# Minibinder mutations against an ester cyclase

The target is an ester cyclase from the Bacteroidota/Chlorobiota group.

Target sequence: MMSSLSPSHTVHALFEALNAHDADRAARHVDPSYRGVDATRSALTVGRDAARDDIRAGLTAFPDAVFTVEQCVADPPYASVYWTMEATHETSFLSLPTTHRPVSVSGTGFFTVEADQIVHAVHLWNLAGLMRSAELLPGALGGGPPDE

Starting binder sequence: MSEELLKIIEELFELADEAFEAFAERVFSKPPKSIKDFIRLFQEFREFHEAVREASDVYLKFLDGKLDDDEITEKEERLKKRLQKLKAKFSSS

The predicted pose of the binder on its target:
């Protein structure tokens, strides 16, 4: 009968910090013992400082990124999220060539929250959709950037 | 030759994009209730994500001129096998 709003509250606060482009604020929602898995890249992030650095790198790569939480469902201590991001690809990210074109990315996250801080997360986001929405393949596979 | 490699990469990204949206729709409509449930769902799509990572790495090395002809042939064959396996898996699900 009683529900905890703590997991979904923490996740929404994280995304609000991302939309404020404030990596330090976002990191305050991450526990110092944090372990995060980016399943799309098979990458492990350990600790709050590493999480902050990952967030800062992403926000730097997409300085106009806007995240939308499309769905967030809490089942304490867990929360699941489906989000979308709209941005312009302005700087190098994951060694991808900068295209200066709009990109759209969708993703999912599964969070474990304790004491109002994220202790564990698994992220799975659509790298293939990113590559396709940035139009990196058709013209770029022909060698150089297309003519203006 | 290198044209075939790039076609395989494009097809892998197209298929993986479709597979991810199907995966996201399932997560969105019936969210996992535990880490075990999420891992089970993730394992169904893991081969797609691994294929995308490999294809991305190969593509970036190709753009940088870091692949010789023998390496292009090797990567082409390897990615073609991944693509064929994923096509069979995706159409049977």
């Amino acid at each position: 009968m009683m529900s905890s709003l703590s997991p979904s509250h923490t996740v929404h606060a994280l995304f609000e910090a991302l939309n404020a482009h404030d990596a330090d604020r976002a990191a305050r929602h991450v526990d110092p013992s944090y372990r995060g898995v980016d399943a799309t890249r098979s990458a492990l992030t350990v600790g709050r400082d590493a999480a902050r650095d990952d967030i800062r790198a992403g926000l730097t790569a997409f300085p106009d990124a806007v995240f939308t939480v499309e769905q967030c469902v809490a089942d304490p201590p867990y929360a699941s999220v489906y989000w979308t991001m709209e941005a312009t690809h302005e700087t190098s990210f994951l060694s991808l060539p900068t295209t200066h074109r709009p990109v759209s990315v969708s993703g999912t996250g599964f969070f474990t929250v304790e004491a109002d801080q994220i202790v564990h997360a698994v992220h799975l986001w659509n790298l293939a959709g990113l590559m396709r929405s940035a139009e990196l393949l058709p013209g770029a596979l022909g060698g150089g950037p297309p003519d203006e | 030759m290198s044209e075939e490699l790039l076609k395989i990469i494009e097809e892998l990204f197209e298929l993986a994009d479709e597979a991810f949206e199907a995966f996201a729709e399932r997560v969105f409509s019936k969210p996992p209730k535990s880490i075990k449930d999420f891992i089970r769902l993730f394992q169904e799509f893991r081969e797609f994500h691994e294929a995308v990572r490999e294809a991305s790495d190969v593509y970036l090395k190709f753009l940088d001129g870091k692949l010789d002809d023998d390496e292009i042939t090797e990567k082409e064959e390897r990615l073609k096998k991944r693509l064929q396996k994923l096509k069979a898996k995706f159409s049977s699900s």

All structures and binding outcomes here are computational predictions, and none has been measured.

## Helix 1 against the target's strands and helix

The first mutant carries F28Y, at a binder phenylalanine that rests against target Gln71 and Tyr82. It ranks worse than the starting design, which remains the baseline. The tyrosine hydrogen-bonds to Gln71 but gives up Tyr82, suggesting that the polar bond does not repay the lost packing.

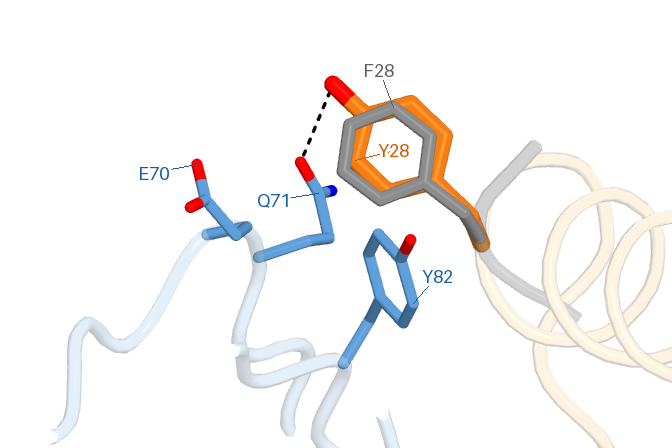
F28Y near target Glu70, Gln71 and Tyr82, with the old side chain in gray, the new one in orange and target residues in blue. The close-ups each come from a single predicted structure, whose polar contacts are dashed; the description keeps to bonds found in a majority of the models.

E10I and D17Q are made together. Binder Glu10 touches target Leu137, while binder Asp17 forms a hydrogen bond to target Asn126 and a salt bridge to Arg132. The predicted effect is negative. Ile10 meets target Pro138, and Gln17 touches Asn126 but makes neither polar link. Losing the charge beside Arg132 is a plausible cause, though neither mutation is tested alone.

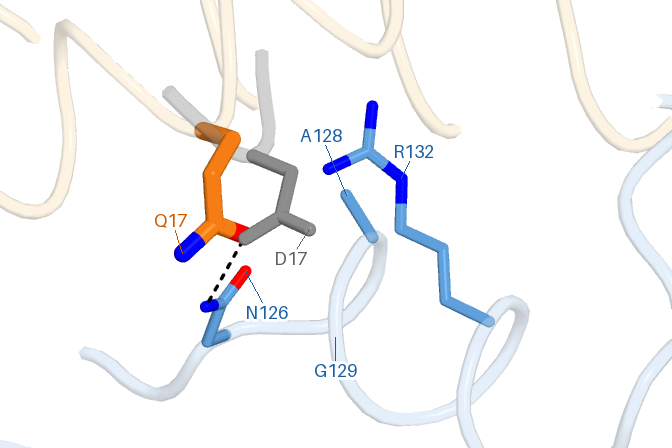
D17Q beside target Asn126, Ala128, Gly129 and Arg132.

A16K replaces a binder alanine that only grazes target Ala128. This mutant ranks far worse. It has no reliably modelled bound position, so there are no new contacts to interpret. A long, charged side chain may be hard to fit so close to the target helix.

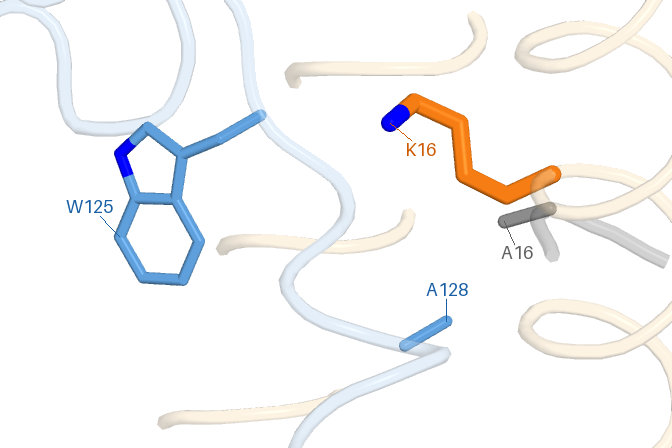
The A16K site with target Trp125 and Ala128.

A16Y puts an aromatic ring at the same lightly engaged position, and the modelled interface deteriorates. The tyrosine hydrogen-bonds to the backbone of target Trp125 and touches Asn126, but binder Glu10, Phe13 and Glu21 lose contacts. The added bulk may disturb how helix 1 sits.

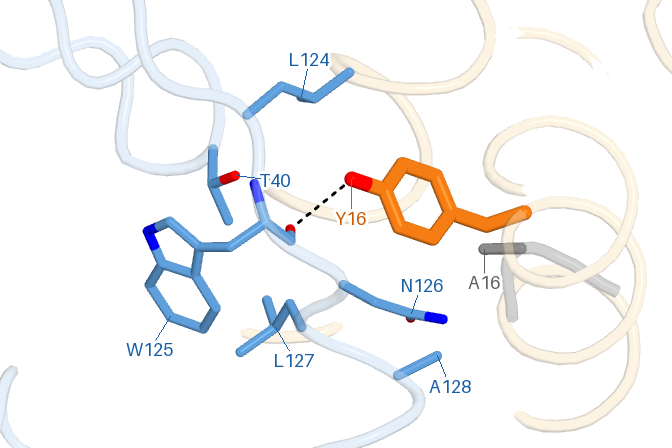
A16Y among target Thr40, Trp125, Asn126 and Ala128.

D17E lengthens the binder acid that links target Asn126 and Arg132. It underperforms in silico. The salt bridge survives, but the hydrogen bond to Asn126 goes, as do those from binder Glu21 to target Ser106 and Asn126. Charge alone seems insufficient: this polar network probably depends on aspartate's shorter reach.

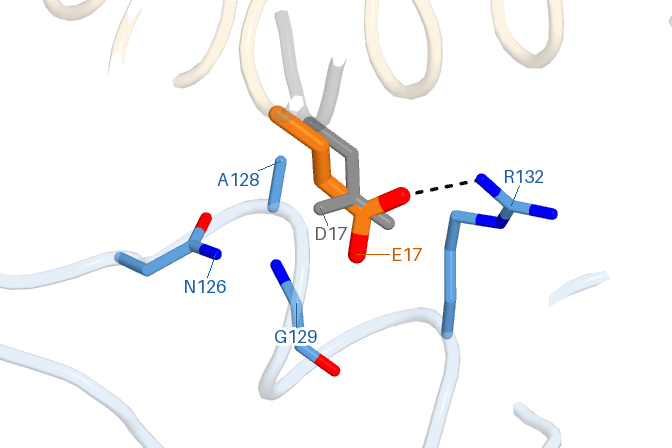
D17E with target Asn126, Ala128, Gly129 and Arg132.

## Both helices around target Leu124 to Arg132 and the nearby loops

The next mutant combines A16T, at the binder alanine skimming target Ala128, with R53W on helix 2, where the arginine touches target Arg41 and hydrogen-bonds to Ser42. It ranks worse. Thr16 settles against Ala128, and Trp53 reaches target Leu94, Leu127 and the backbone of Thr40. Losing the arginine's contacts, or the bond from binder Glu21 to target Asn126, may outweigh these gains, but the two mutations cannot be separated.

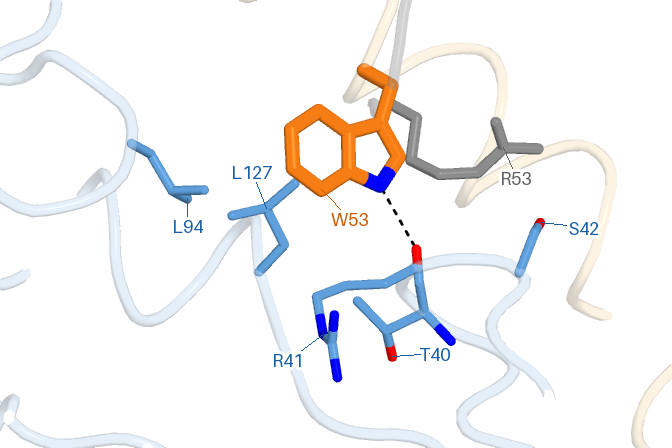
R53W near target Thr40, Arg41, Ser42, Leu94 and Leu127.

D17W and F20W together replace the binder's bridging aspartate and a phenylalanine that lies across target Ser106, Gly107, Leu124, Trp125 and Asn126. Their predicted effect is negative. Trp20 keeps those partners and adds a hydrogen bond to Ser106, while Trp17 touches target Asn126, Gly129 and Arg132 without polar links. Every replacement tried for Asp17 loses its bond to Asn126, making that a likely cost, although Trp20 may also contribute.

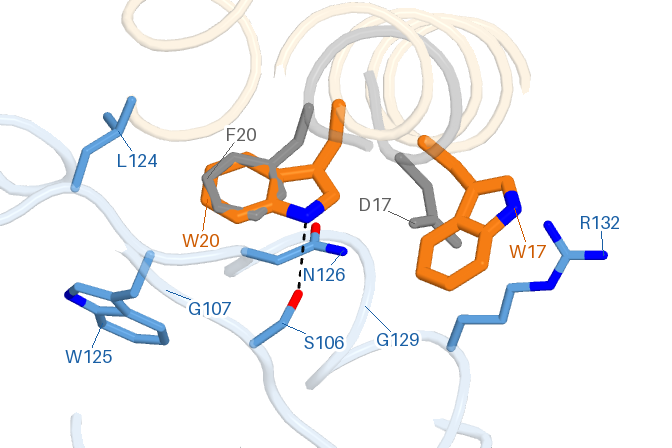
F20W and D17W against target Ser106, Gly107, Leu124 to Asn126, Gly129 and Arg132.

L60Q changes a binder leucine lying against target loop residues Ser95 and Leu96. The ranking hardly moves, and the baseline keeps leucine. Glutamine hydrogen-bonds to Ser95, apparently an even trade for the nonpolar contact.

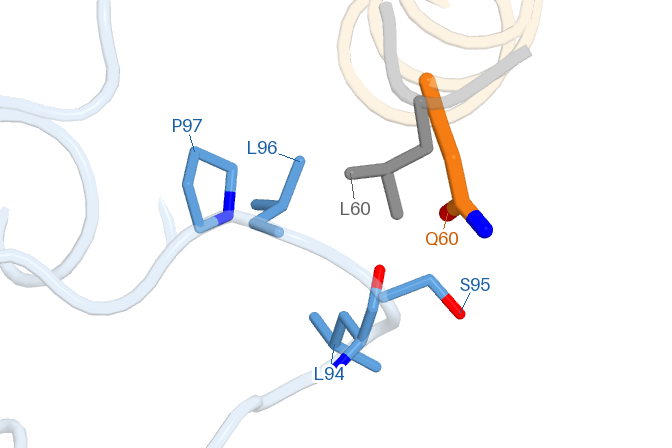
L60Q beside target Leu94, Ser95, Leu96 and Pro97.

S56Y enlarges a binder serine that scarcely reaches target Leu127 and Met131. The mutant outperforms the baseline in silico and takes its place. The ring lies against target Leu96, Leu127 and Met131, and the tyrosine also hydrogen-bonds to the backbone of Leu94. It probably fills a hydrophobic space that serine leaves open.

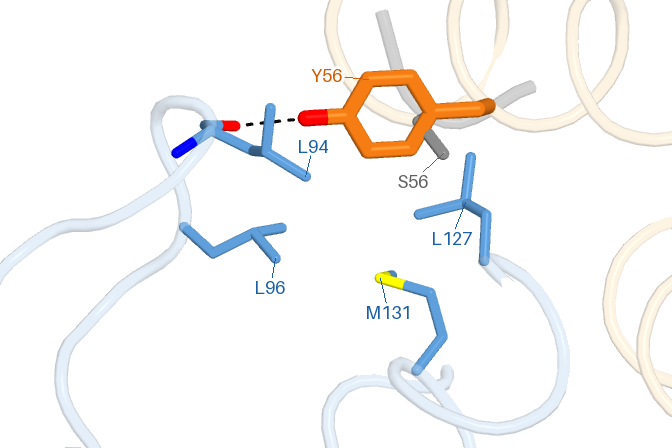
S56Y among target Leu94, Leu96, Leu127 and Met131.

F20M swaps the binder ring covering target Ser106, Gly107 and Leu124 to Asn126 for a flexible chain. The predicted effect is strongly negative. No dependable bound arrangement emerges, so contacts cannot explain the drop. One reading is that this patch needs a broad, rigid face that methionine lacks.

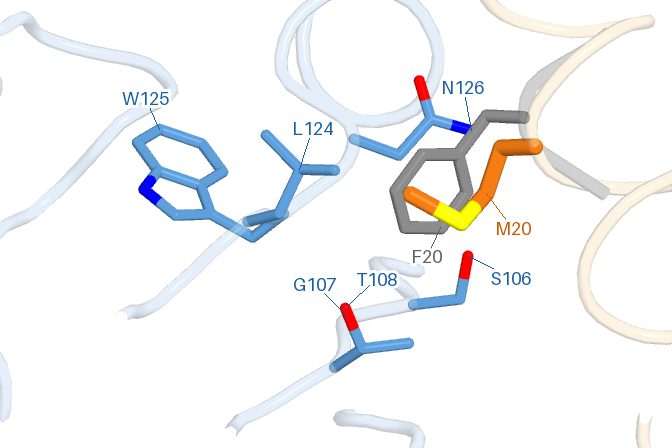
The F20M site with target Ser106 to Thr108 and Leu124 to Asn126.

## The binder's turn over the target's strands

F28M and F48Y come as a pair. In the current baseline, binder Phe28 touches target Glu70, Gln71 and Tyr82, whereas binder Phe48 has no consistent partner on the target. The modelled interface improves, and both mutations are carried forward. Met28 extends over target Gln71, Val73, Ser80, Val81 and Tyr82, while Tyr48 still makes no lasting contact. A closer fit of methionine to the strands is the likelier explanation, but neither change is isolated.

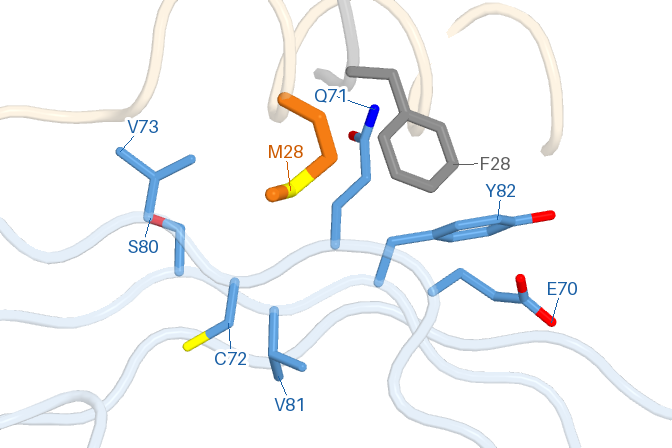
F28M over target Glu70 to Val73 and Ser80 to Tyr82.

K33L and I35E alter a binder loop lysine that brushes target Asp75 and Tyr78, and a binder isoleucine seated against target Phe110 and His120. The pair ranks far worse. Leu33 only skims Phe110, and Glu35 touches Tyr78 and Phe110 but leaves His120. The contacts of binder Pro31 and Pro32 also change. A charge against an aromatic surface, a displaced turn, or both could be responsible.

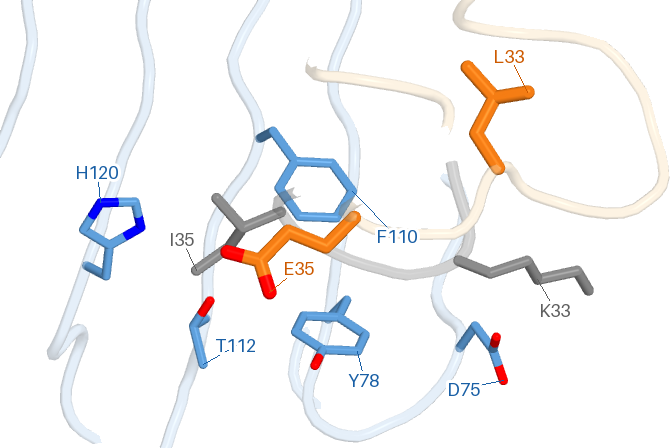
I35E and K33L near target Asp75, Tyr78, Phe110, Thr112 and His120.

F38Q puts an amide in place of a binder ring that contacts target Phe110 and Val122. The predicted effect is positive, and this mutant becomes the baseline. Glutamine keeps both contacts and adds hydrogen bonds to target Thr112, His120 and the backbone of Phe111. The site appears to hold polar groups that a phenyl ring cannot satisfy.

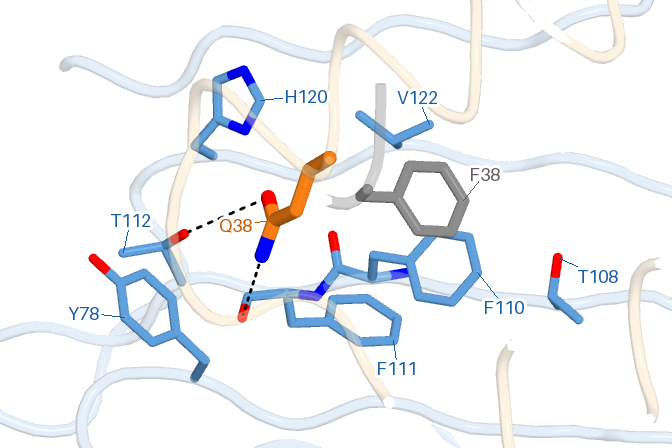
F38Q with target Phe110, Phe111, Thr112, His120 and Val122.

## Helix 1 beside target Arg132

E14D shortens a binder glutamate that leans on target Arg132. It ranks about level with the baseline and is not kept. The aspartate forms a salt bridge to Arg132, which may add little because binder Asp17 already pairs with that charge.

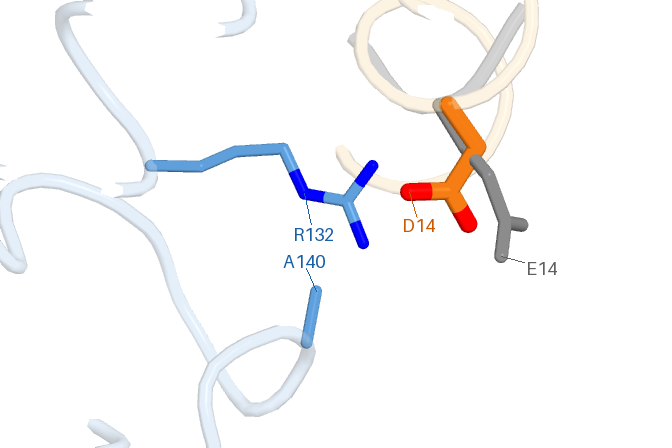
E14D beside target Arg132 and Ala140.

## Both helices along the target's strands and the Ala39 loop

I39V trims a binder isoleucine that touches target His120. The predicted effect is neutral, so isoleucine stays. Valine makes only glancing contact with target His120 and Val122, suggesting that the original packing contributes little.

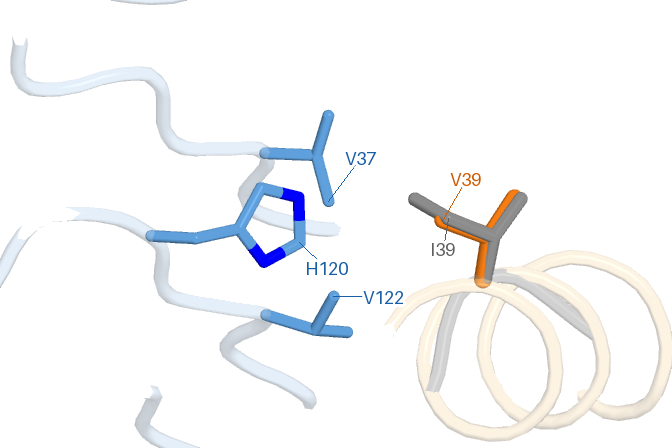
I39V near target Val37, His120 and Val122.

F45H exchanges a binder ring resting on target Leu124 for a smaller, more polar one. The mutant performs much like the baseline in silico and is not adopted. Histidine retains the Leu124 contact, which either ring seems able to supply.

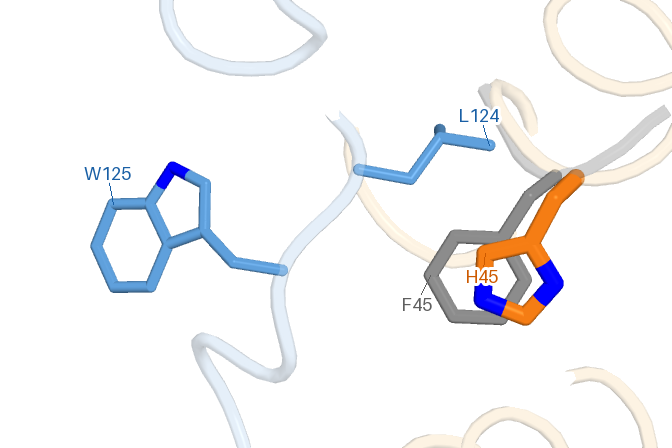
F45H beside target Leu124 and Trp125.

M28I introduces a branched side chain where binder methionine spans target Gln71, Val73 and Ser80 to Tyr82. The modelled interface deteriorates, and methionine is retained. Isoleucine keeps the other partners but misses Val73. Tyrosine and phenylalanine also lack that contact, so an unbranched, flexible chain may follow this surface best.

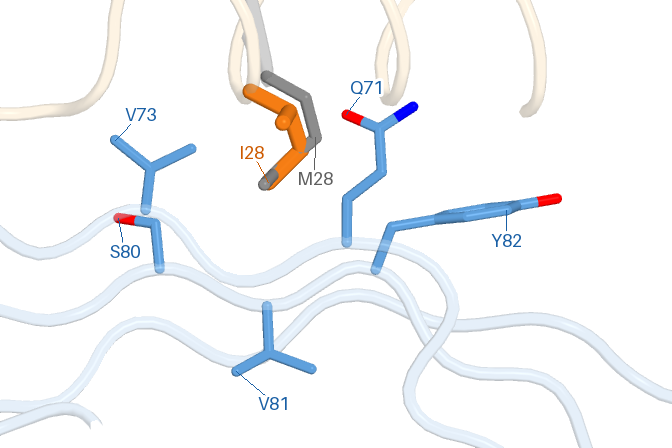
M28I with target Gln71, Val73, Ser80, Val81 and Tyr82.

H49S removes a binder histidine that touches target Ala39, Thr40 and Leu127 and hydrogen-bonds to the Ala39 backbone. The ranking is essentially unchanged, and the baseline stands. Serine hardly reaches the target, but binder Arg53 gains hydrogen bonds to the backbones of Ala39 and Thr40, which may compensate.

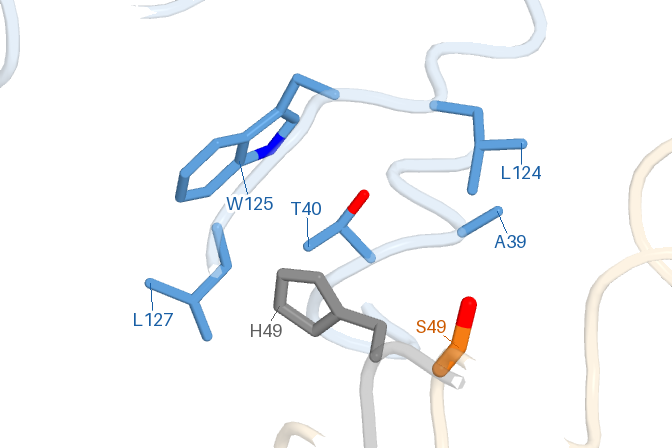
H49S near target Ala39, Thr40, Leu124, Trp125 and Leu127.

## The whole interface

The best design carries F28M, F38Q, F48Y and S56Y. It ranks far better than the starting binder, and its interface is predicted with confidence.

Final binder sequence: MSEELLKIIEELFELADEAFEAFAERVMSKPPKSIKDQIRLFQEFREYHEAVREAYDVYLKFLDGKLDDDEITEKEERLKKRLQKLKAKFSSS

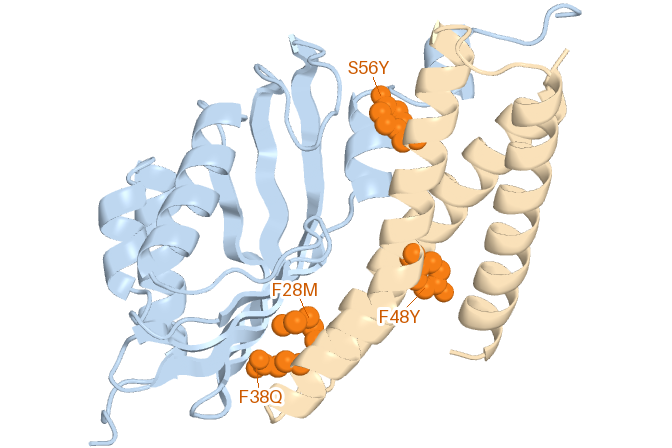
The final complex, with the target in pale blue, the binder in pale orange and side chains that differ from the start as orange spheres.

On helix 1, the predictions favor aspartate at binder position 17, joining target Asn126 and Arg132, with binder Glu21 extending the hydrogen-bond network. They favor phenylalanine at 20, over target Ser106, Gly107 and Leu124 to Asn126, and a small alanine at 16. Flexible methionine is the preferred residue tried at 28, against target Val73 and Ser80 to Tyr82.

On helix 2, they favor side chains that combine packing with hydrogen bonding: glutamine at 38, facing target Phe110 to Thr112 and His120, and tyrosine at 56, although only its contact with target Met131 persists in the final model. Binder Phe13, Phe42 and Tyr59 supply further packing but are untested. Binder positions 14, 39, 45, 49 and 60 each tolerate the one substitution tried.

The predictions disfavor bulk or charge at binder position 16, replacing Asp17 even with glutamate, exchanging the ring at 20 for methionine, and tyrosine or isoleucine at 28. The pairs K33L with I35E and A16T with R53W are also best avoided. Across this interface, a new hydrogen bond appears most useful when the residue making it also keeps its packing and leaves its neighbors' polar links intact.